Target, a bacterial antibiotic biosynthesis monooxygenase: MIARIWRGAVRAADADAYVAYIEETGLREYRDTPGNRGAWLLRRMAGDRCEIVTLSHWDSLDSIRAFAGDDVERAVYYPEDERFLIEHDDVVTHWEIFE

Starting antibody Fv: VH: EVQLVQSGAEVKKPGSSVKVSCKASGYTFTFYYMHWVRQAPGQGLEWIGEIYPQYGETKYNQKFKDRATLTVDKSTSTAYMELSSLRSEDTAVYYCARGSANLVQKRLDVWGQGTLVTVSS VL: DIQMTQSPSSVSASVGDRVTITCKASQSSKYPVAWYQQKPGKSPKLLIYKYNVLGSGVPSRFSDSGSGTDFTLTISSLQPEDFATYFCQQADDNSWTFGGGTKVEIK

Backbone model:
Amino acid sequence: MIARIWRGAVRAADADAYVAYIEETGLREYRDTPGNRGAWLLRRMAGDRCEIVTLSHWDSLDSIRAFAGDDVERAVYYPEDERFLIEHDDVVTHWEIFE
Amino acid sequence: EVQLVQSGAEVKKPGSSVKVSCKASGYTFTFYYMHWVRQAPGQGLEWIGEIYPQYGETKYNQKFKDRATLTVDKSTSTAYMELSSLRSEDTAVYYCARGSANLVQKRLDVWGQGTLVTVSS
Amino acid sequence: DIQMTQSPSSVSASVGDRVTITCKASQSSKYPVAWYQQKPGKSPKLLIYKYNVLGSGVPSRFSDSGSGTDFTLTISSLQPEDFATYFCQQADDNSWTFGGGTKVEIK
């Protein structure tokens, strides 16, 4: 089992709008991809910023390639991300899950 | 359930214009690209253009750039395709289709039922 | 603009046959190829896209392969409901292009 982790931040005022956007778009597309085992958006308010993490669980790197393409470490972006994100990971990390 | 429901068939004369509507339901209209594709009788599929409803930003197939206009009404979740200066070769079924939400996957995952436009004298 | 050359234009086949449809792009794209199925009188339906990601309700007998400019759709064991026309599709940043279609007919 593999975890995929991406980090970013938005302005605090945009936090609810960004969550709604990504819940319908990015997280739904994760969950609809064969081999996905779960997807979550985590947030933490920090003054005038909101820190964002997307966490997803996958059967394999091949399952992630069906979503992200051949370069699995590349972030998959959405049209509204340029408007919302004030910082973001360029490189998405993958972690082996031990149970 | 995601649905795209298009306006009914139209019969038009050469030189006139047609405006086809596509009402979206079951998803947030402003989060996804809307595309228009046509199919002449017995022929393949031809992309006309796309619109991003949130900002009204468009791209067009060069073939249609001067005659096609894509618009949206965000308040009714409805996309429109207008084609002007109609010719007999514009006789086709016109489809709206929803694009992927992301910038990487270029696919059309939901299609309207199609609108037959017949151009004859 | 990318042009897609699809072959064959038609194929006659029997239930249980393996059917292969090919598309050749005039140039490569960073975006994946998608395949659509269209039954007579119906709108196209997304069938499959890169890495064998099947559309909603699409059986596992459908698969795709290819890279660069050469792509194939394979139906491993043709069923009565698979008699339809199939289209490939590729895009770049500015345009979308479909293949000419392949009609799969009952023999």
């Amino acid at each position: 089992m593999i975890a995929r982790i991406w980090r970013g931040a938005v302005r605090a005022a945009d936090a609810d709008a960004y969550v709604a956007y990504i819940e319908e778009t990015g997280l739904r597309e994760y969950r609809d991809t064969p081999g996905n085992r779960g997807a979550w958006l985590l947030r933490r308010m920090a003054g005038d910023r909101c820190e964002i993490v997307t966490l997803s669980h996958w059967d394999s790197l091949d399952s992630i390639r069906a979503f992200a393409g051949d370069d699995v470490e590349r972030a998959v972006y959405y049209p509204e991300d340029e408007r919302f994100l004030i910082e973001h990971d360029d490189v998405v990390t993958h972690w082996e899950i031990f149970e | 359930e995601v649905q795209l429901v298009q306006s009914g068939a139209e019969v038009k004369k050469p030189g006139s214009s047609v405006k086809v509507s596509c009402k979206a339901s079951g998803y947030t209209f402003t989060f996804y690209y809307m595309h228009w594709v046509r199919q002449a009788p017995g022929q393949g599929l031809e992309w006309i253009g796309e619109i991003y409803p949130q900002y009204g930003e468009t791209k067009y197939n060069q073939k249609f750039k001067d005659r096609a206009t894509l618009t949206v009404d965000k308040s009714t979740s409805t996309a429109y395709m207008e084609l002007s200066s109609l010719r007999s070769e514009d006789t086709a079924v016109y489809y709206c289709a929803r694009g992927s939400a992301n910038l990487v996957q270029k696919r059309l995952d939901v299609w309207g039922q199609g609108t037959l436009v017949t151009v004859s004298s | 603009d990318i042009q897609m050359t699809q072959s064959p234009s038609s194929v006659s086949a029997s239930v249980g046959d393996r059917v292969t449809i090919t598309c050749k792009a005039s140039q490569s794209s960073k975006y994946p190829v998608a395949w659509y199925q269209q039954k007579p009188g119906k709108s196209p339906k997304l069938l499959i896209y890169k890495y064998n990601v099947l559309g909603s309700g699409v059986p596992s007998r459908f698969s795709d392969s290819g890279s660069g400019t050469d792509f194939t759709l394979t139906i491993s064991s043709l069923q009565p409901e698979d008699f339809a026309t199939y289209f490939c599709q590729q895009a770049d940043d500015n345009s979308w292009t479909f293949g000419g279609g392949t009609k799969v007919e009952i023999k």

The site combined helical residues, including Tyr21, Glu24, Thr25, Glu29 and Arg65 to Phe67, with loop residues Asp70 and Val76 to Glu80. Heavy CDR-H1 lay against Glu24 and Thr25, CDR-H2 covered Pro79 and Glu80, and CDR-H3 reached from Glu29 to the loop around Tyr78, while light CDR-L2 met Ala66 and Asp70.

Antibody residues are marked heavy or light and numbered sequentially along each chain; unmarked residues are the target's. All structures and outcomes came from computational prediction, and none was measured.

## Mutant 1

Methionine was introduced in place of heavy Ala101, which rested against Thr25 and Tyr78 and hydrogen-bonded to Glu29 through its backbone. Predicted affinity was lower than for the starting Fv. Methionine touched the same residues, but the backbone bond disappeared, as did the bonds from heavy Thr28 and heavy Tyr32 to Glu24. The longer side chain probably shifted the fit, despite new CDR-H2 contacts with Arg83.

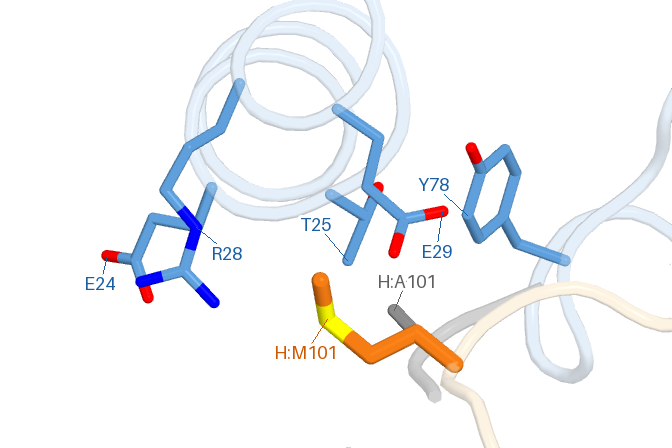
Methionine (orange) in place of heavy Ala101 (gray), with target Thr25, Glu29 and Tyr78 (blue). These views use one predicted model apiece and draw its polar contacts as dashes; only those that persist from model to model count as bonds in the text.

## Mutant 2

This mutant had alanine in place of heavy Tyr32, which lay against Glu24 and Thr25 and hydrogen-bonded to the Glu24 backbone. It underperformed the starting Fv in silico. Alanine made no lasting contact, suggesting that a larger side chain was needed to reach the helix.

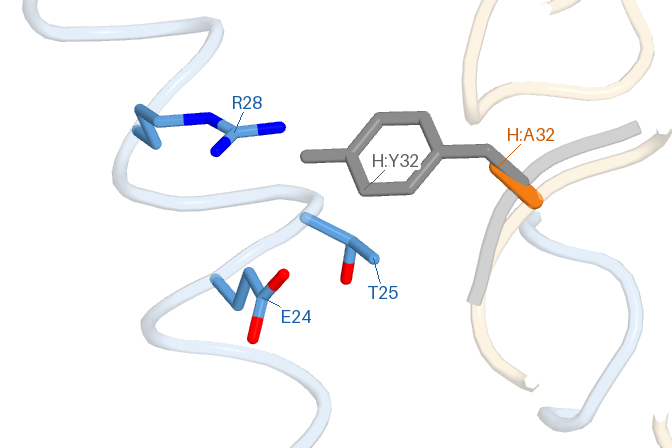
Alanine in place of heavy Tyr32, with target Glu24, Thr25 and Arg28.

## Mutant 3

Arginine was tested in place of heavy Ser100, which only grazed Glu29. The mutant was predicted to bind better and became the current lead. Arginine formed a salt bridge with Glu29, and heavy Asn102 gained a hydrogen bond to Tyr78, although heavy Ala101 lost its contacts. Positive charge probably suited this acidic face of the helix.

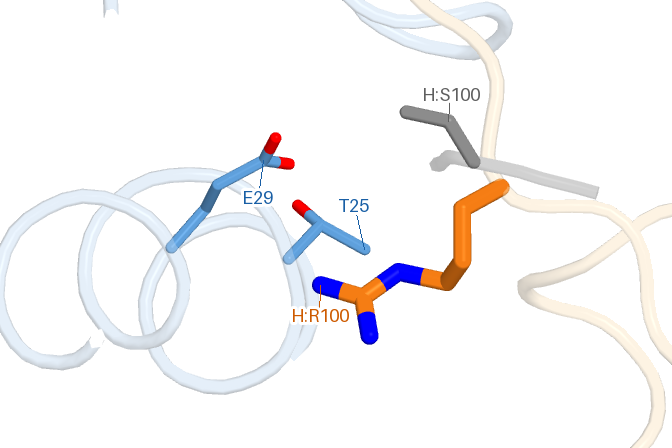
Arginine in place of heavy Ser100, with target Thr25 and Glu29.

## Mutant 4

Phenylalanine in place of heavy Tyr32 was paired with valine in place of heavy Leu103. The tyrosine had engaged Glu24 and Thr25; the leucine had touched Arg74 and shared a backbone hydrogen bond with Tyr77. The pair outperformed the current lead in silico and was carried forward.

Phenylalanine kept the ring contacts, while heavy Arg100 now bonded to the Glu24 backbone, perhaps making the tyrosine hydroxyl dispensable. Valine retained the backbone bond and sat against Val76 and Tyr77. Neither substitution was tested alone.

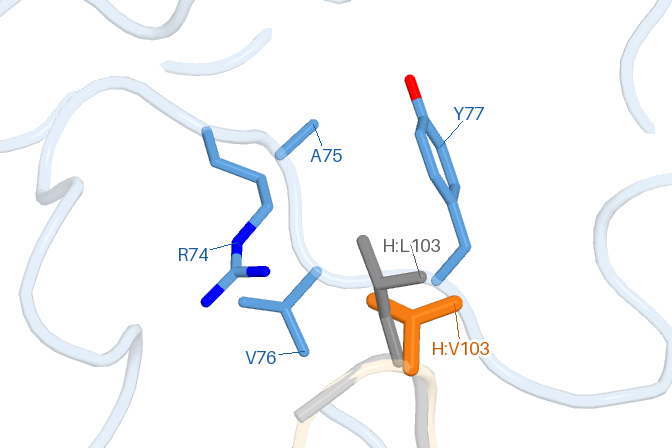
Valine in place of heavy Leu103, with target Arg74, Val76 and Tyr77.

## Mutant 5

Lysine in place of heavy Arg100, which bonded to Glu24 and Glu29, accompanied tryptophan in place of light Val53, which touched Pro34. Predicted affinity was essentially unchanged, and the current lead stood. Lysine held no steady contact, whereas tryptophan covered Thr33 and Pro34. The effects may have cancelled, or both may have been small.

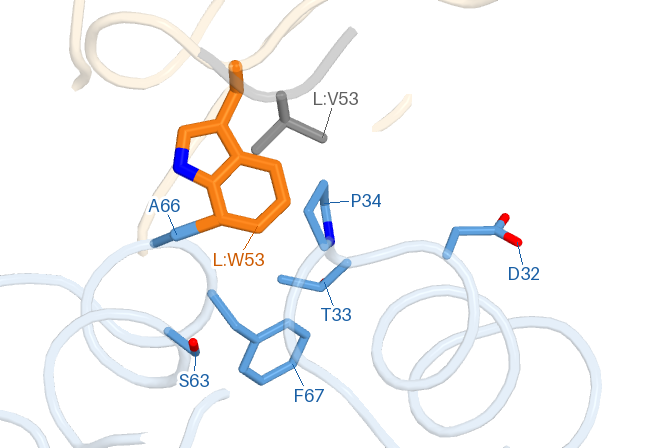
Tryptophan in place of light Val53, with target Thr33, Pro34 and Ala66.

## Mutant 6

The substitutions were glutamate in place of heavy Thr28, a hydrogen-bond partner of Glu24, and aspartate in place of heavy Val104, which brushed Phe67, Ala68, Arg74 and Val76. Together they were predicted to destabilize the complex greatly. Aspartate formed a salt bridge with Arg74, but glutamate lost hold of Glu24 and some light-chain packing disappeared. Repulsion from Glu24 and the cost of desolvating aspartate were both plausible causes.

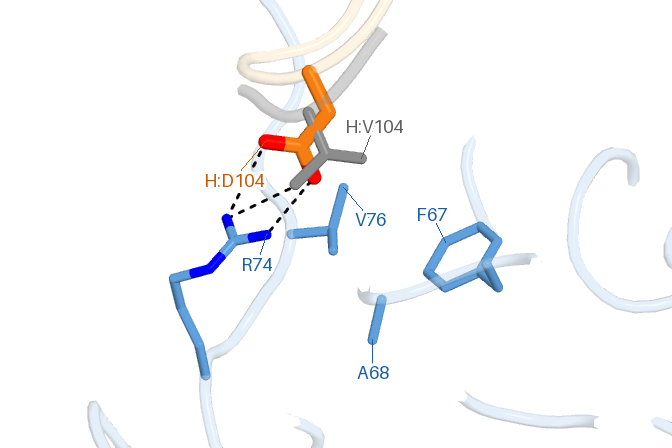
Aspartate in place of heavy Val104, with target Phe67, Arg74 and Val76.

## Mutant 7

This mutant carried leucine in place of heavy Val103, isoleucine in place of heavy Arg107 and leucine in place of heavy Asp109. The valine had contacted Val76 and Tyr77, the arginine had formed a salt bridge with Glu29, and the aspartate had no stable target partner. Predicted affinity was higher, and all three entered the current lead.

The restored heavy Leu103 spanned Tyr77, Tyr78 and Pro79, keeping the backbone bond, while the other new residues made no persistent contact. Heavy Arg100 now lay along Glu29 and paired with Asp32, although CDR-H2 released Arg83. CDR-H3 may have settled differently, but no single substitution could be credited.

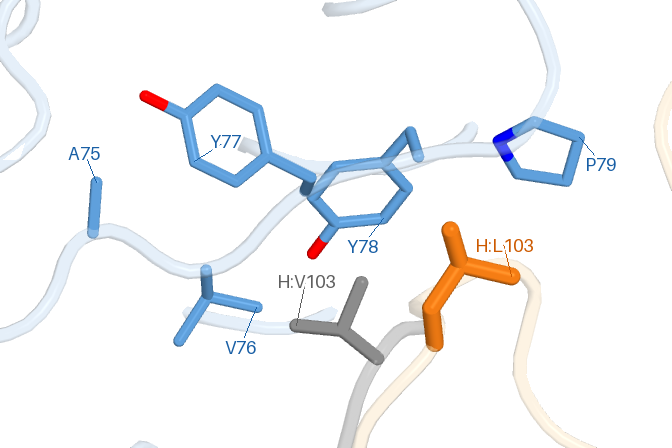
Leucine in place of heavy Val103, with target Tyr77, Tyr78 and Pro79.

## Mutant 8

Serine in place of heavy Arg100 was combined with glycine in place of heavy Ala101 and arginine in place of heavy Gln105. The old arginine had engaged Glu29 and Asp32; the alanine Thr25, Glu29 and Tyr78; and the glutamine Ala66 and Phe67. The mutant was predicted to bind far worse. Serine and glycine scarcely reached the target, losses that apparently outweighed a salt bridge from the new arginine to Glu29.

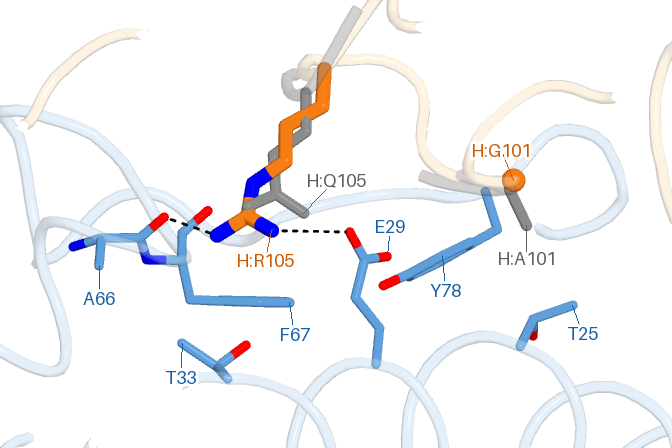
Arginine in place of heavy Gln105 and glycine in place of heavy Ala101, with target Glu29, Ala66 and Tyr78.

## Mutant 9

Histidine was introduced in place of heavy Val104, which leaned on Val76. It performed about as well as the current lead in silico and was not retained. Histidine touched Arg74 and Val76 and hydrogen-bonded to the Tyr77 backbone. The contacts alone did not explain the lack of gain.

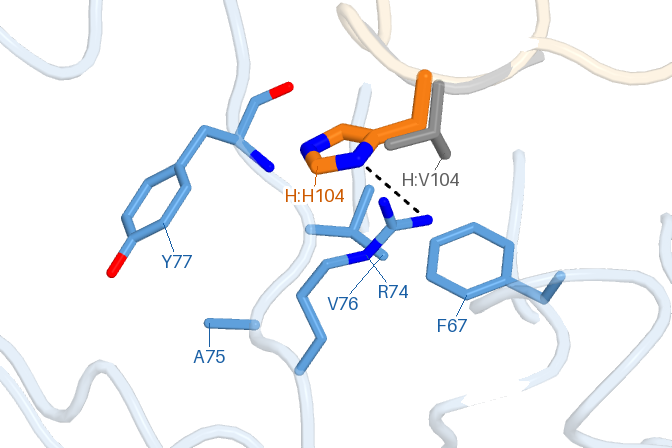
Histidine in place of heavy Val104, with target Arg74, Val76 and Tyr77.

## Mutant 10

This mutant had aspartate in place of heavy Tyr55, threonine in place of heavy Arg100 and proline in place of heavy Leu103. These positions had contacted Glu80, the Glu29 and Asp32 pair, and Tyr77 to Pro79, respectively. Predicted affinity was much lower. Aspartate lost Glu80, threonine reached only Glu29, and proline, which lacks an amide hydrogen, touched Tyr77 without the backbone bond. Any of these losses could have contributed.

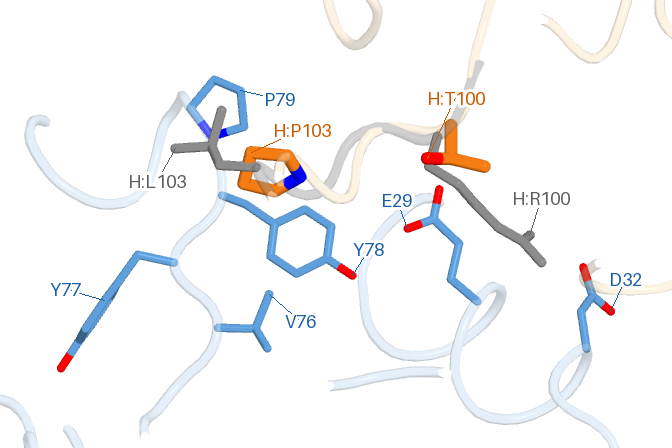
Proline in place of heavy Leu103 and threonine in place of heavy Arg100, with target Glu29, Asp32 and Tyr77.

## Mutant 11

Leucine was put in place of both heavy Tyr27, which skimmed Glu24, and heavy Tyr52, which covered Pro79 and hydrogen-bonded to Glu80. The mutant underperformed severely in silico. It could not be placed reliably on the target, so its contacts were unknown. Loss of the heavy Tyr52 ring and hydroxyl, or altered CDR-H1 shape, might have been responsible.

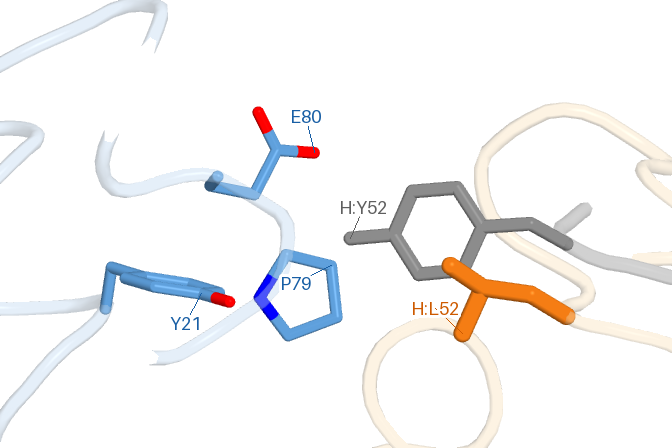
Leucine in place of heavy Tyr52, with target Tyr21, Pro79 and Glu80.

## Mutant 12

Lysine was tested alone in place of heavy Arg100, which lay along Glu29 and formed a salt bridge with Asp32. Predicted affinity stayed about the same, and arginine was kept. Lysine touched Glu29 without the bridge, suggesting that a long, positive side chain mattered more than a particular ion pair.

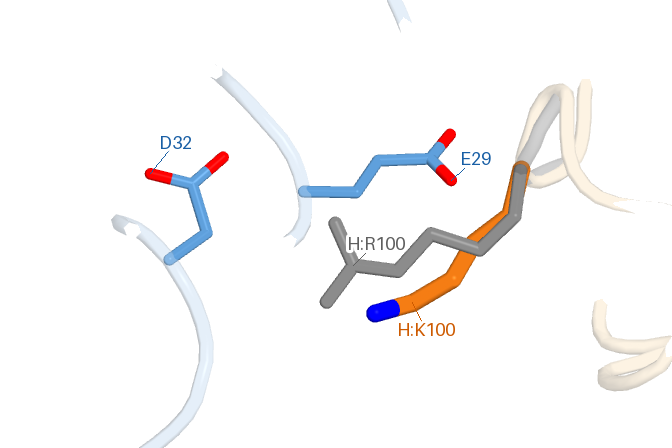
Lysine in place of heavy Arg100, with target Glu29 and Asp32.

## Mutant 13

Asparagine in place of heavy Tyr55 came with valine in place of heavy Gln105. The old residues had hydrogen-bonded to Glu80 and the Ala66 backbone, respectively. The pair was predicted to destabilize the complex. Both bonds vanished, as did the links from heavy Arg100 to Asp32 and from the heavy Asn102 side chain to Glu29. New bonds from other antibody residues to the backbone of Ala66 and Phe67 seemingly did not compensate.

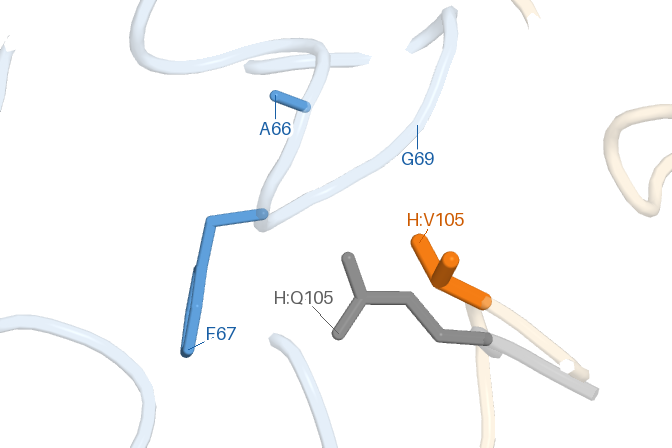
Valine in place of heavy Gln105, with target Ala66, Phe67 and Gly69.

## Mutant 14

Arginine was introduced in place of both heavy Ala101, which fitted against Thr25, Glu29 and Tyr78, and heavy Val104, which touched Val76. Predicted affinity was far lower, and no trustworthy binding geometry emerged. Crowding at heavy position 101 would agree with the methionine result, although repulsion between the other arginine and Arg74 was also possible.

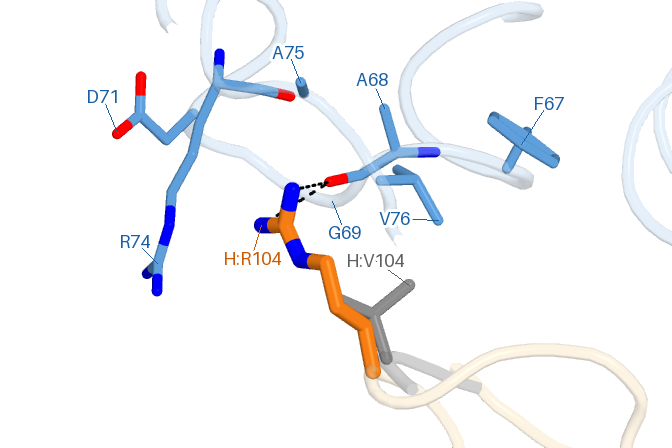
Arginine in place of heavy Val104, with target Phe67, Arg74 and Val76.

## Mutant 15

This mutant carried valine in place of heavy Tyr33, which rested on Pro79, and threonine in place of heavy Gln105, which engaged Ala66 and Phe67. It was predicted to bind worse. Valine lost Pro79, threonine only brushed Phe67, and the salt bridge from heavy Arg100 to Asp32 disappeared. Both replacements were probably too short for their partners.

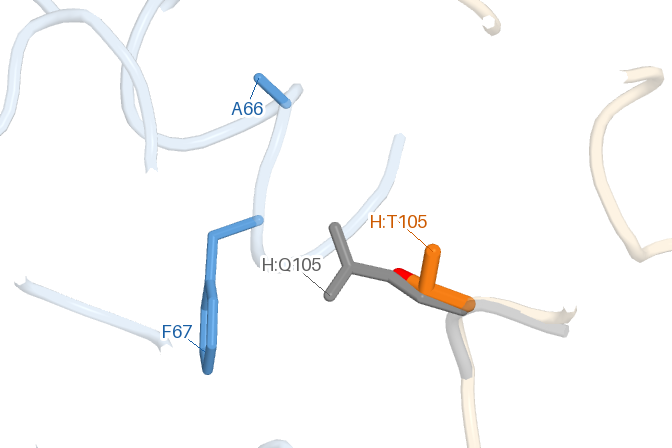
Threonine in place of heavy Gln105, with target Ala66 and Phe67.

## Mutant 16

The substitutions were leucine in place of heavy Tyr27, methionine in place of heavy Phe31 and lysine in place of heavy Tyr55. The first had grazed Glu24, the second had covered Tyr21, Glu24 and Thr25, and the third had bonded to Glu80. The mutant underperformed the current lead by a wide margin in silico. Its placement was too uncertain to assign contacts, but removing aromatic rings from both loops may have cost packing and shape.

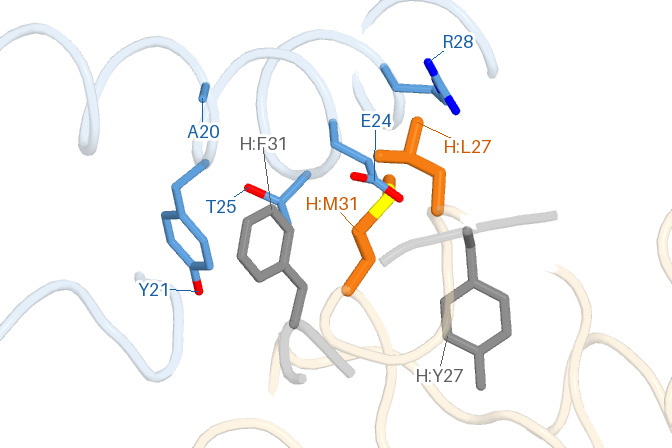
Methionine in place of heavy Phe31 and leucine in place of heavy Tyr27, overlaid on the current lead's pose, with target Tyr21, Glu24 and Thr25.

## Final design and site preferences

Mutant 7 was the best design overall: VH: EVQLVQSGAEVKKPGSSVKVSCKASGYTFTFFYMHWVRQAPGQGLEWIGEIYPQYGETKYNQKFKDRATLTVDKSTSTAYMELSSLRSEDTAVYYCARGRANLVQKILLVWGQGTLVTVSS VL: DIQMTQSPSSVSASVGDRVTITCKASQSSKYPVAWYQQKPGKSPKLLIYKYNVLGSGVPSRFSDSGSGTDFTLTISSLQPEDFATYFCQQADDNSWTFGGGTKVEIK

It was predicted to bind far better than the starting Fv, with a confidently modelled interface. It carried phenylalanine in place of heavy Tyr32, arginine in place of heavy Ser100, isoleucine in place of heavy Arg107 and leucine in place of heavy Asp109.

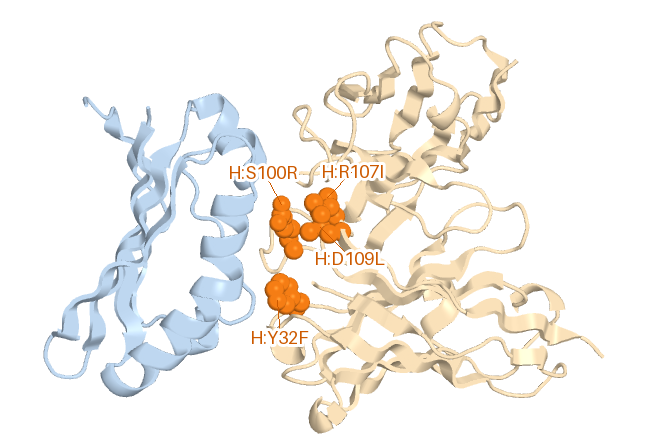
The final complex, with the target pale blue, the antibody pale orange and side chains differing from the start as orange spheres.

The predictions favored aromatic rings at heavy positions 31 and 32 against the Glu24 helix, and tyrosines at heavy 33, 52 and 55 around Pro79 and Glu80. In CDR-H3 they favored a long, positive side chain at heavy 100 near Glu29 and Asp32, alanine at heavy 101, an aliphatic residue at heavy 103 with its backbone bonded to Tyr77, and glutamine at heavy 105. Heavy Thr28 and heavy Asn102 supplied hydrogen bonds to Glu24 and Glu29, while light Lys50 and light Tyr51 held Asp70.

Single substitutions argued against bulk at heavy 101 and against removing the ring at heavy 32. With less certainty, because the changes came in combination, the predictions favored avoiding acidic residues at heavy 28, charged residues at heavy 104, proline at heavy 103, shorter side chains at heavy 105, and loss of the other aromatic rings in CDR-H1 and CDR-H2.